# Minibinder edits against L-rhamnose mutarotase

The target is L-rhamnose mutarotase from Bacteroidota.

Target sequence: MNYRAFRMKLKPGCIVEYKKRHDAIWAELENQFKAQGIYKYVILIDEETHTLFAYQETEPTTAIYPQDMGLMQKWWDYMADLMEVHPNNKPIVVPLKEMYCMKQIF

Starting binder sequence: MKKELTPEEYAELGLRLLAKELGLEPPKKEEIDYEEIINDPIALIDDGKNSIMAQKGKDEDGNMAIALYDKNGKEIKKFTSLEEIEKYLQ

In silico complex, binder last:
Amino acid sequence: MNYRAFRMKLKPGCIVEYKKRHDAIWAELENQFKAQGIYKYVILIDEETHTLFAYQETEPTTAIYPQDMGLMQKWWDYMADLMEVHPNNKPIVVPLKEMYCMKQIF
Amino acid sequence: MKKELTPEEYAELGLRLLAKELGLEPPKKEEIDYEEIINDPIALIDDGKNSIMAQKGKDEDGNMAIALYDKNGKEIKKFTSLEEIEKYLQ
């Protein structure tokens, strides 16, 4: 089983708008996540620090890669005003280290 | 020659392709944060003027694929085998 966990940073005052935009996430983008084999994707926030924590579980080989990045780039451009980003608007991502993983069950 | 790549080697290919596309030297192995590059399927080099990305992936059969994108997410190159990548990096 493959997973990614990482953190990102939201700008002050942007929590409500960040959630609002994700509640209305583009169906095509969500379909792209599914096509990439992502079957679980949750984004959590520590409101005190404005730190976003993302956790994704993926199937190993269900998507044809690489995919067209144009849709993802449009989403990054759309969201860039709310969060800390690279010059091309890709969110700044810091991977989280695994400190414990209970035995997985098939 | 067919070769099974480790996750580290797979991720390093993305960085090497980006460096070559920009005419830069790839980072030295001791400078690489392997946890970062293995855990993010998208590698980025961004120097304020240029932004180029590499997306690592696999097809349904587990064969490797790496694509390069400009700052607007437009594909500029795609490699579908280790042989293609090695030829390009020569």
């Amino acid at each position: 089983m493959n997973y990614r966990a990482f953190r990102m940073k939201l700008k002050p005052g942007c929590i409500v708008e960040y959630k609002k935009r994700h509640d209305a996430i583009w169906a095509e983008l969500e379909n792209q996540f599914k096509a990439q084999g992502i079957y679980k994707y949750v984004i959590l926030i520590d409101e005190e620090t404005h730190t976003l924590f993302a956790y994704q579980e993926t199937e190993p080989t269900t998507a044809i890669y690489p995919q067209d990045m144009g849709l993802m780039q449009k989403w990054w451009d759309y969201m860039a005003d709310l969060m800390e980003v690279h010059p091309n608007n890709k969110p700044i991502v810091v991977p989280l280290k695994e400190m414990y993983c209970m035995k997985q069950i098939f | 020659m067919k070769k099974e790549l480790t996750p580290e080697e797979y991720a390093e290919l993305g960085l090497r392709l980006l460096a070559k596309e920009l005419g830069l030297e790839p980072p030295k192995k001791e400078e690489i944060d392997y946890e970062e590059i293995i855990n993010d399927p998208i590698a980025l080099i961004d120097d304020g003027k240029n932004s180029i990305m590499a997306q690592k992936g696999k097809d349904e059969d587990g064969n490797m694929a790496i694509a390069l994108y400009d700052k607007n997410g437009k594909e500029i190159k795609k490699f579908t085998s280790l042989e293609e990548i090695e030829k390009y990096l020569q």

Every structure and binding effect described here is a computational prediction, not a measurement.

## 1. Gln55→Tyr

Is the Gln55→Tyr candidate predicted to bind better than the starting design, worse, or equally well? Far worse.

Gln55, on the binder's second strand, rests against target Pro66 and hydrogen-bonds to the backbone of target Gln67. With tyrosine, no reliable bound arrangement emerges, perhaps because the rigid ring is too bulky beside this target loop. The starting design remains the current lead.

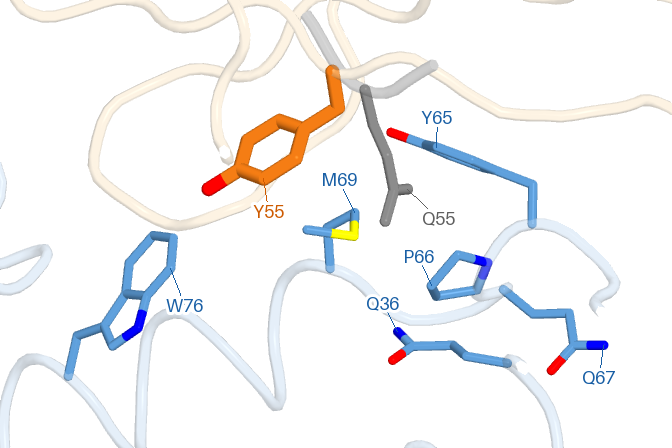
Gln55→Tyr near target Tyr65, Pro66, Gln67 and Met69, with the old side chain gray, the new one orange and target residues blue. Each close-up shows one of several predicted models, with close polar atoms joined by dashes; some don't hold up in repeat predictions, and the text doesn't count them.

## 2. Tyr69→Val

If we make Tyr69→Val, do we lose predicted affinity? Yes, it falls sharply.

From the binder's third strand, Tyr69 lies against target Met69 and hydrogen-bonds to the backbone of target Gln67. Valine has neither the ring's reach nor its hydroxyl, which may be why the candidate cannot be placed confidently on the target.

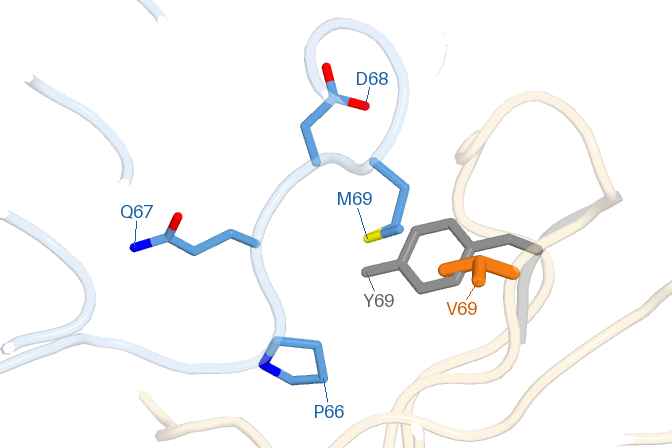
Tyr69→Val laid onto the earlier design's pose, with target Pro66, Gln67, Asp68 and Met69.

## 3. Asp40→His

How does Asp40→His stack up against the current lead on predicted binding? Far behind it.

Asp40, in the binder's second helix, forms salt bridges with target Arg4 and Lys90. Histidine is larger and lacks the negative charge, so it probably suits this positive patch poorly. No convincing complex is found.

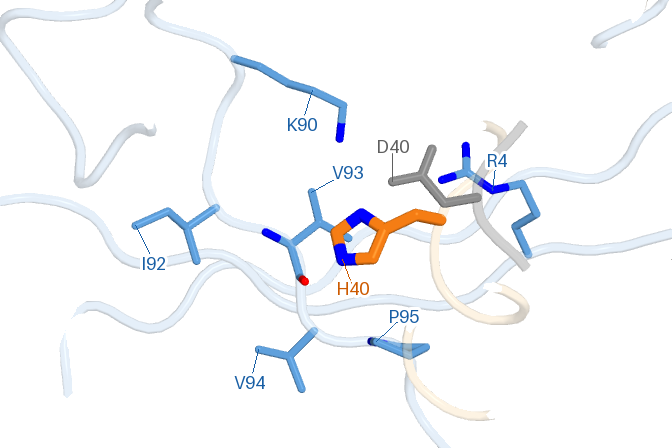
Asp40→His laid onto the earlier design's pose, with target Arg4, Lys90, Ile92 and Pro95.

## 4. Ala67→Ile

Is the modelled interaction likely to be reinforced by Ala67→Ile? No, it is likely to be badly undermined.

The methyl group of Ala67, on the binder's third strand, sits against target Pro66. With isoleucine, the binder's placement becomes uncertain. Extra hydrophobic surface helps only where it fits, and there seems to be little room here.

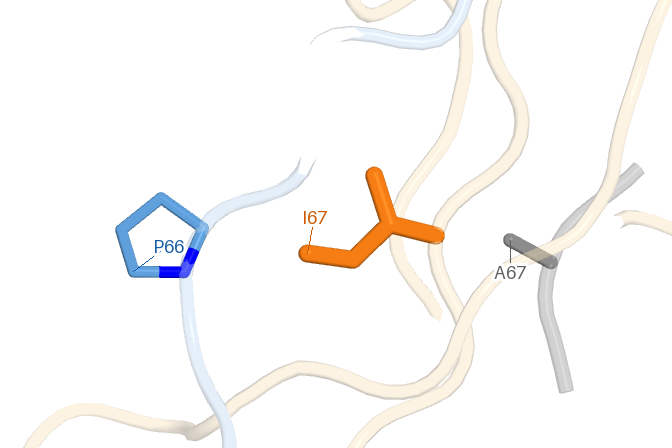
Ala67→Ile beside target Pro66.

## 5. Asn39→Gln

Does Asn39→Gln improve predicted binding? No, it is roughly neutral.

Asn39, in the binder's second helix, hydrogen-bonds through its backbone to target Arg4 and leans on target Pro95. Glutamine does the same, and binder Asp40 gains some packing against that arginine. A bond made by the main chain plausibly tolerates a slightly longer side chain. The current lead keeps asparagine.

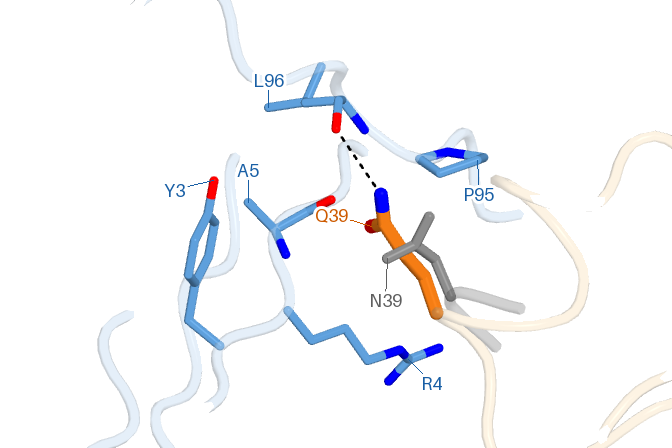
Asn39→Gln with target Tyr3, Arg4, Ala5, Pro95 and Leu96.

## 6. Gln55→Ala

What does Gln55→Ala do to predicted recognition of the target? Recognition looks essentially the same.

Alanine on the binder's second strand only grazes target Pro66 and Met69, and it gives up glutamine's hydrogen bond to the backbone of target Gln67. Binder Asp40 also loses its salt bridge to target Arg4. Possibly in compensation, binder Ala65 and Lys78 settle against target Tyr65, the lysine adding a hydrogen bond.

Set beside the tyrosine result, this suggests that the position tolerates shrinking much better than added bulk. Gln55 stays.

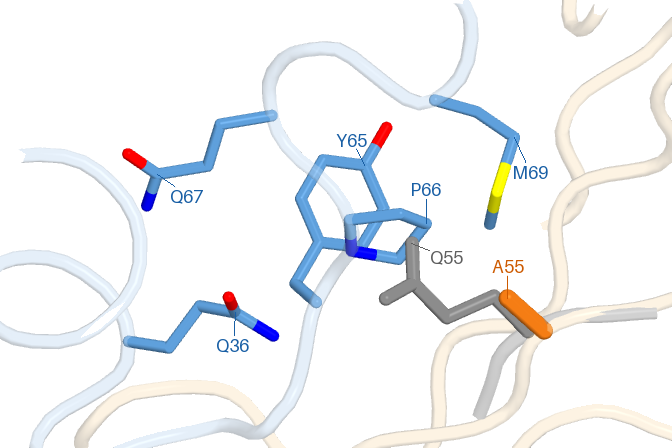
Gln55→Ala with target Tyr65, Pro66, Gln67 and Met69.

## 7. Gly73→Tyr

Better, worse or a tie: how is Gly73→Tyr predicted to bind? Worse, by a wide margin.

Gly73 lies in a binder loop that skims target Asp68, Met69, Gly70 and Gln73. The tyrosine candidate finds no dependable position on the target. The ring may crowd this close approach, or the loop may need a backbone shape that glycine adopts most easily.

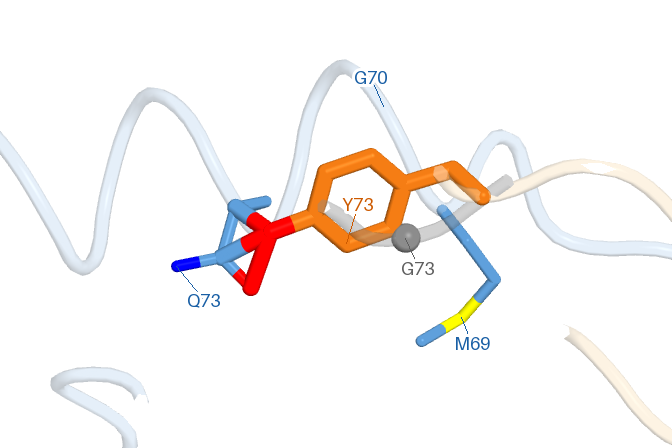
Gly73→Tyr near target Met69, Gly70 and Gln73.

## 8. Ala65→Val

Does Ala65→Val cost us predicted affinity? No, we gain it.

Ala65, on the binder's third strand, touches target Pro66, whereas valine makes no consistent contact with the target. The contacts therefore do not explain the gain. Valine's branched side chain favors strands, so it may steady the binder's own sheet. This candidate becomes the current lead.

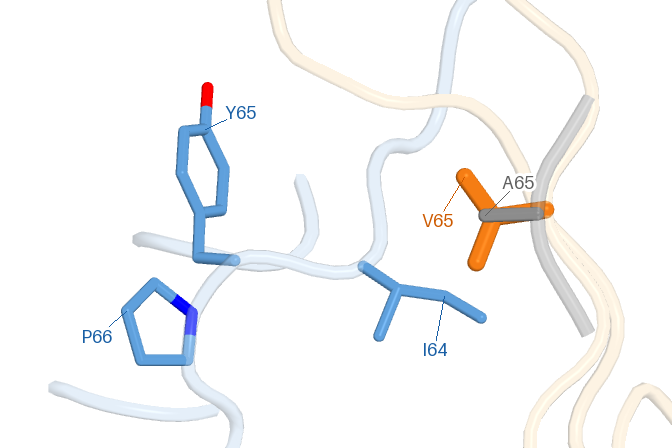
Ala65→Val near target Ile64, Tyr65 and Pro66.

## 9. Pro41→Glu

Where does Pro41→Glu stand against the current lead on predicted binding? Well behind it.

Pro41 sits in the loop between the binder's second helix and first strand, against target Arg4. An acid near an arginine sounds attractive, yet no trustworthy complex results. A long, charged side chain may be hard to accommodate here, especially next to the binder's own negative Asp40.

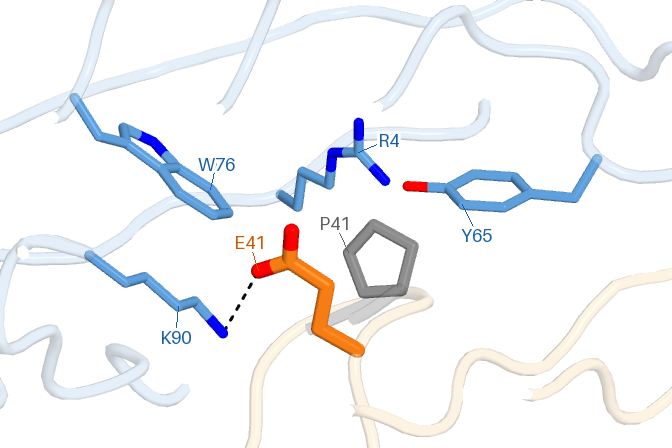
Pro41→Glu with target Arg4, Tyr65, Trp76 and Lys90.

## 10. Pro41→Gly

Is Pro41→Gly likely to strengthen the modelled interaction? Yes, it is likely to reinforce it.

Glycine gives up proline's contact with target Arg4 and has no lasting contact of its own, but the neighboring binder helix engages differently. Its Glu36 leaves target Pro95 for a hydrogen bond with target His86 and a salt bridge with target Lys90. Its Glu35 shifts its packing from target Lys97 to Pro95, and its Asp40 loses the salt bridge to target Arg4.

Since glutamate fares so badly here, the benefit probably comes from glycine's small size and flexibility, rather than from removing proline alone. The current lead now carries Val65 and Gly41.

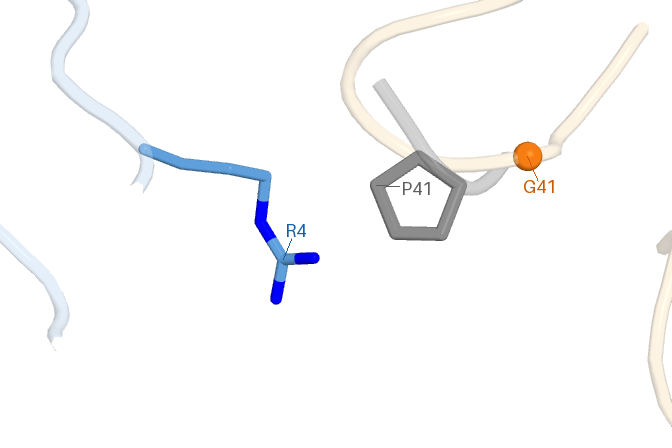
Pro41→Gly beside target Arg4.

## 11. Glu36→Asp

Is binding expected to improve with Glu36→Asp? No, it becomes much worse.

From the binder's second helix, Glu36 hydrogen-bonds to target His86, pairs with target Lys90, and lies along target Val93 while hydrogen-bonding to its backbone. Aspartate merely brushes these residues, and new packing between binder Asn39 and target Phe6 does not make up for that. The charge is unchanged, so the likely problem is reach: aspartate is one methylene shorter.

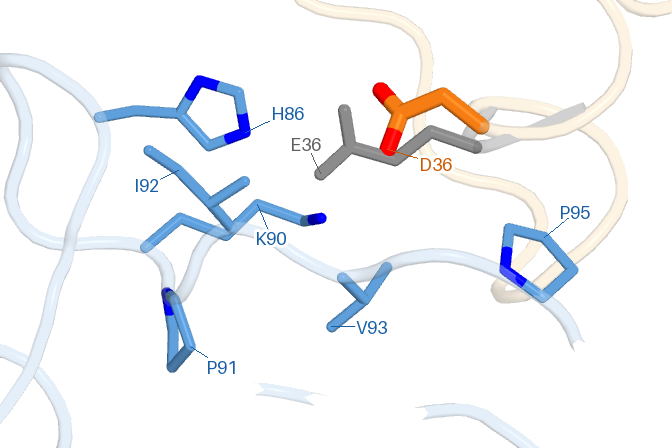
Glu36→Asp with target His86, Lys90, Val93 and Pro95.

## 12. Met53→His

How does Met53→His affect modelled recognition of the target? Recognition suffers severely.

Met53, on the binder's second strand, nestles against target Met69 and Trp76. A flexible, nonpolar chain can mold itself to such a hydrophobic surface, while histidine's stiff, polar ring probably cannot. The candidate yields no credible bound structure.

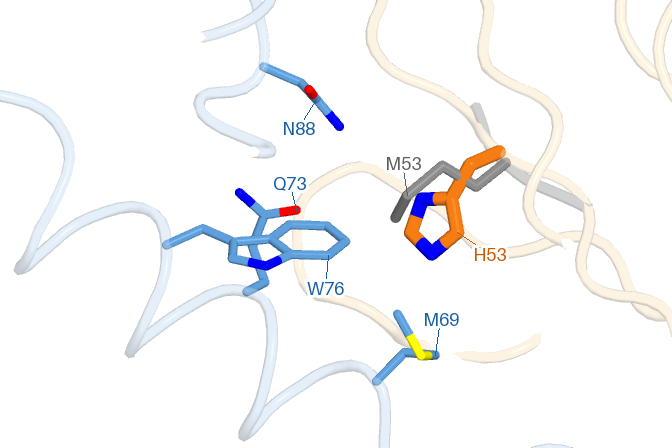
Met53→His with target Met69, Gln73, Trp76 and Asn88.

## 13. Tyr69→Arg

Would you tag Tyr69→Arg as better, worse or a tie on predicted binding? Far worse.

In the current lead, Tyr69 on the binder's third strand still covers target Met69. Arginine has length and can donate hydrogen bonds, but it brings a charge to a nonpolar partner, and the binding arrangement becomes uncertain. Together with the valine result, this points to a need for the aromatic ring.

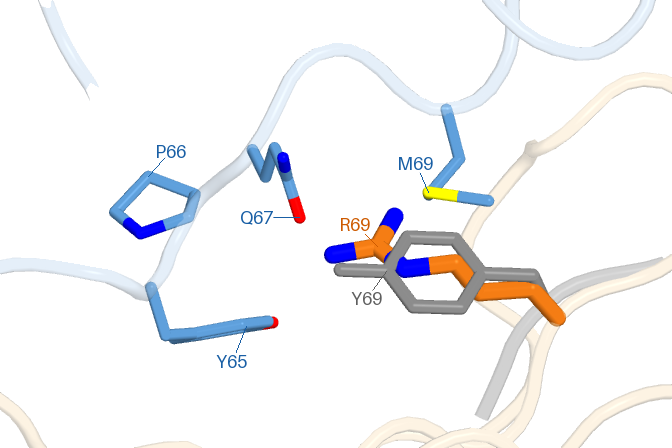
Tyr69→Arg with target Tyr65, Pro66, Gln67 and Met69.

## 14. Glu36→Ala

If we make Glu36→Ala, does predicted affinity drop? Yes, it falls.

Alanine in the binder's second helix cannot keep glutamate's bonds to target His86, Lys90 and Val93, and it only just reaches target Pro95. Across the interface, binder Gln55 loses a hydrogen bond to target Gln67. Binder Val65 and Ala67 leave target Tyr65, with the valine moving onto target Pro66.

The loss is milder than with aspartate, perhaps because alanine suits a helix better and leaves no poorly paired charge at the interface.

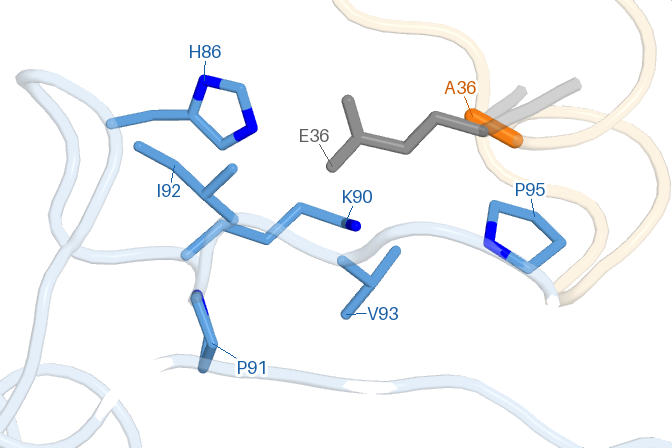
Glu36→Ala with target His86, Lys90, Val93 and Pro95.

## 15. Asp59→Tyr

How does Asp59→Tyr compare with the current lead on predicted binding? It comes out ahead.

Asp59, in the loop after the binder's second strand, has only a faint contact with target Thr62, and tyrosine has no persistent one. The changes lie elsewhere. Binder Gln55 gains packing against target Pro66 and trades its hydrogen bond to target Gln67 for one to that residue's backbone. Binder Ile42 moves from target Trp76 to Met69, and binder Glu36 loses its salt bridge to target Lys90.

The gain seems indirect, perhaps a change in how the binder seats itself. Tyr59 joins Val65 and Gly41 in the current lead.

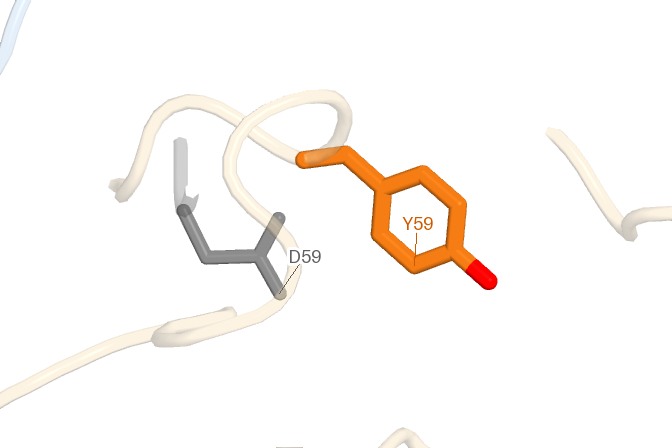
Asp59→Tyr with the old binder laid onto the new pose and no target residue close enough to be drawn.

## 16. Lys71→Thr

Is the predicted interaction likely to be reinforced by Lys71→Thr? No, it is likely to be undermined.

Lys71 sits in the loop after the binder's third strand. Lysine and threonine alike make only glancing contact with target Gln73, so the contacts leave the loss unexplained. The branched threonine might suit the loop's shape less well. Lysine stays.

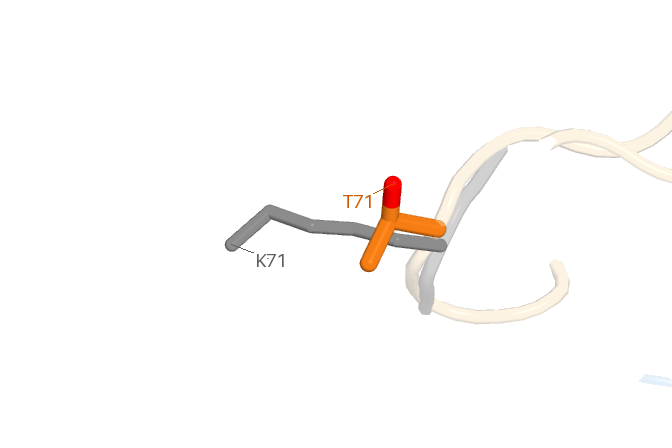
Lys71→Thr, with no target residue close enough to be drawn.

## 17. Asn72→Ser

Does Asn72→Ser improve computed binding? No, it makes little difference.

In the same binder loop, Asn72 lies at the fringe of target Gly70 and Gln73, and so does serine. One small polar residue can apparently stand in for another at this edge. The current lead is unchanged.

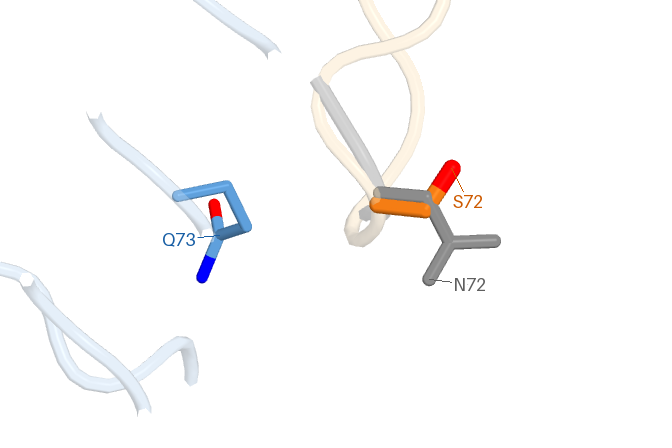
Asn72→Ser near target Gln73.

## 18. Lys58→Gln

What happens to predicted recognition with Lys58→Gln? Recognition suffers.

Lys58, in the loop after the binder's second strand, lies across target Tyr65 and Pro66. Glutamine only skirts target Ala63, Ile64 and Tyr65. Binder Gln55 also loses its hold on target Pro66 and the Gln67 backbone, and binder Ile42 parts from target Met69. Lysine's long hydrocarbon stem may help hold this side of the interface in place.

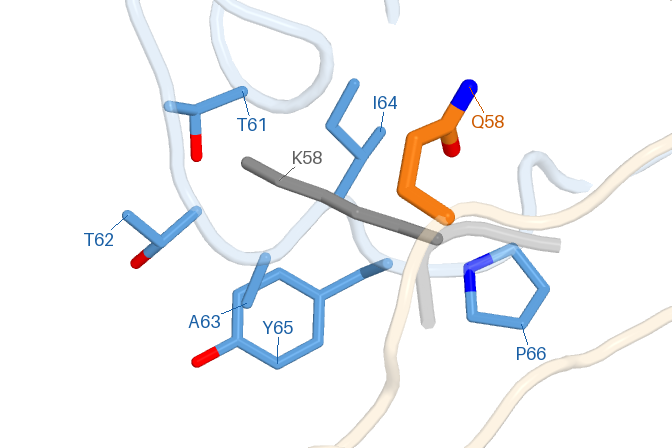
Lys58→Gln with target Ala63, Ile64, Tyr65 and Pro66.

## 19. Glu36→Asp

With Tyr59 now present, is Glu36→Asp predicted to be better, worse or a tie? Far worse, as before.

Glu36, in the binder's second helix, no longer pairs with target Lys90, but it still hydrogen-bonds to target His86 and the Val93 backbone and rests on that valine. Aspartate loses these contacts and stays at the margins of target Lys90, Val93 and Pro95. Glutamate's value thus seems to lie in reaching its hydrogen-bond partners, more than in the salt bridge.

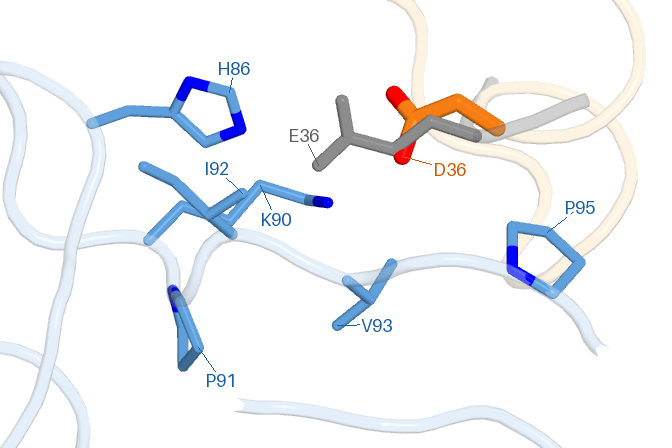
Glu36→Asp with target His86, Lys90, Val93 and Pro95.

## What this target wants

The best design carries Pro41→Gly + Asp59→Tyr + Ala65→Val. It is predicted to bind far better than the starting design, with a confidently modelled interface.

Final binder sequence: MKKELTPEEYAELGLRLLAKELGLEPPKKEEIDYEEIINDGIALIDDGKNSIMAQKGKYEDGNMVIALYDKNGKEIKKFTSLEEIEKYLQ

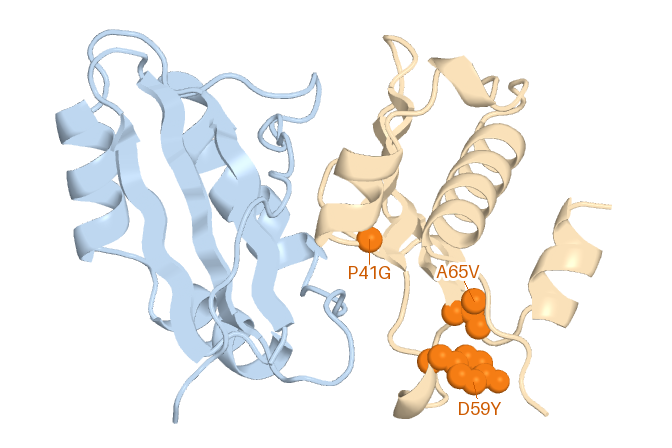
The final complex, with the target pale blue, the binder pale orange and the side chains that differ from the start as orange spheres.

On the binder's second helix, the predictions favor acids with the right reach. Glu36 extends to target His86 and Val93, and Asp40 pairs with target Lys90. Binder Glu35, which is never edited, meets target Pro95 and Lys97. Binder position 39 accepts asparagine or glutamine, with its backbone bonding to target Arg4.

On the binder's sheet, they favor flexible, nonpolar Met53 against target Met69 and Trp76, and aromatic Tyr69 against target Met69. Binder Ile42, Leu44 and Asp46, also untested, add packing around target Met69, His86 to Asn88, and Lys90. Along the target's Tyr65 to Gln67 loop, the preference is for a long lysine at binder position 58, glutamine or alanine at 55, and a small residue at 67. The binder's nearby loop does best keeping Lys71 and Gly73, whose backbone hydrogen-bonds to that of target Gly70 in the final design.

The predictions also favor glycine at binder position 41, tyrosine at 59 and valine at 65. None makes a steady target contact on being introduced, so they probably act through the binder's shape and seating.

The changes the predictions disfavor are added bulk at binder positions 55, 67 and 73, a shorter side chain at 36 or 58, loss of the acid at 40, glutamate at 41, a polar ring at 53, loss of the aromatic ring at 69, and threonine at 71.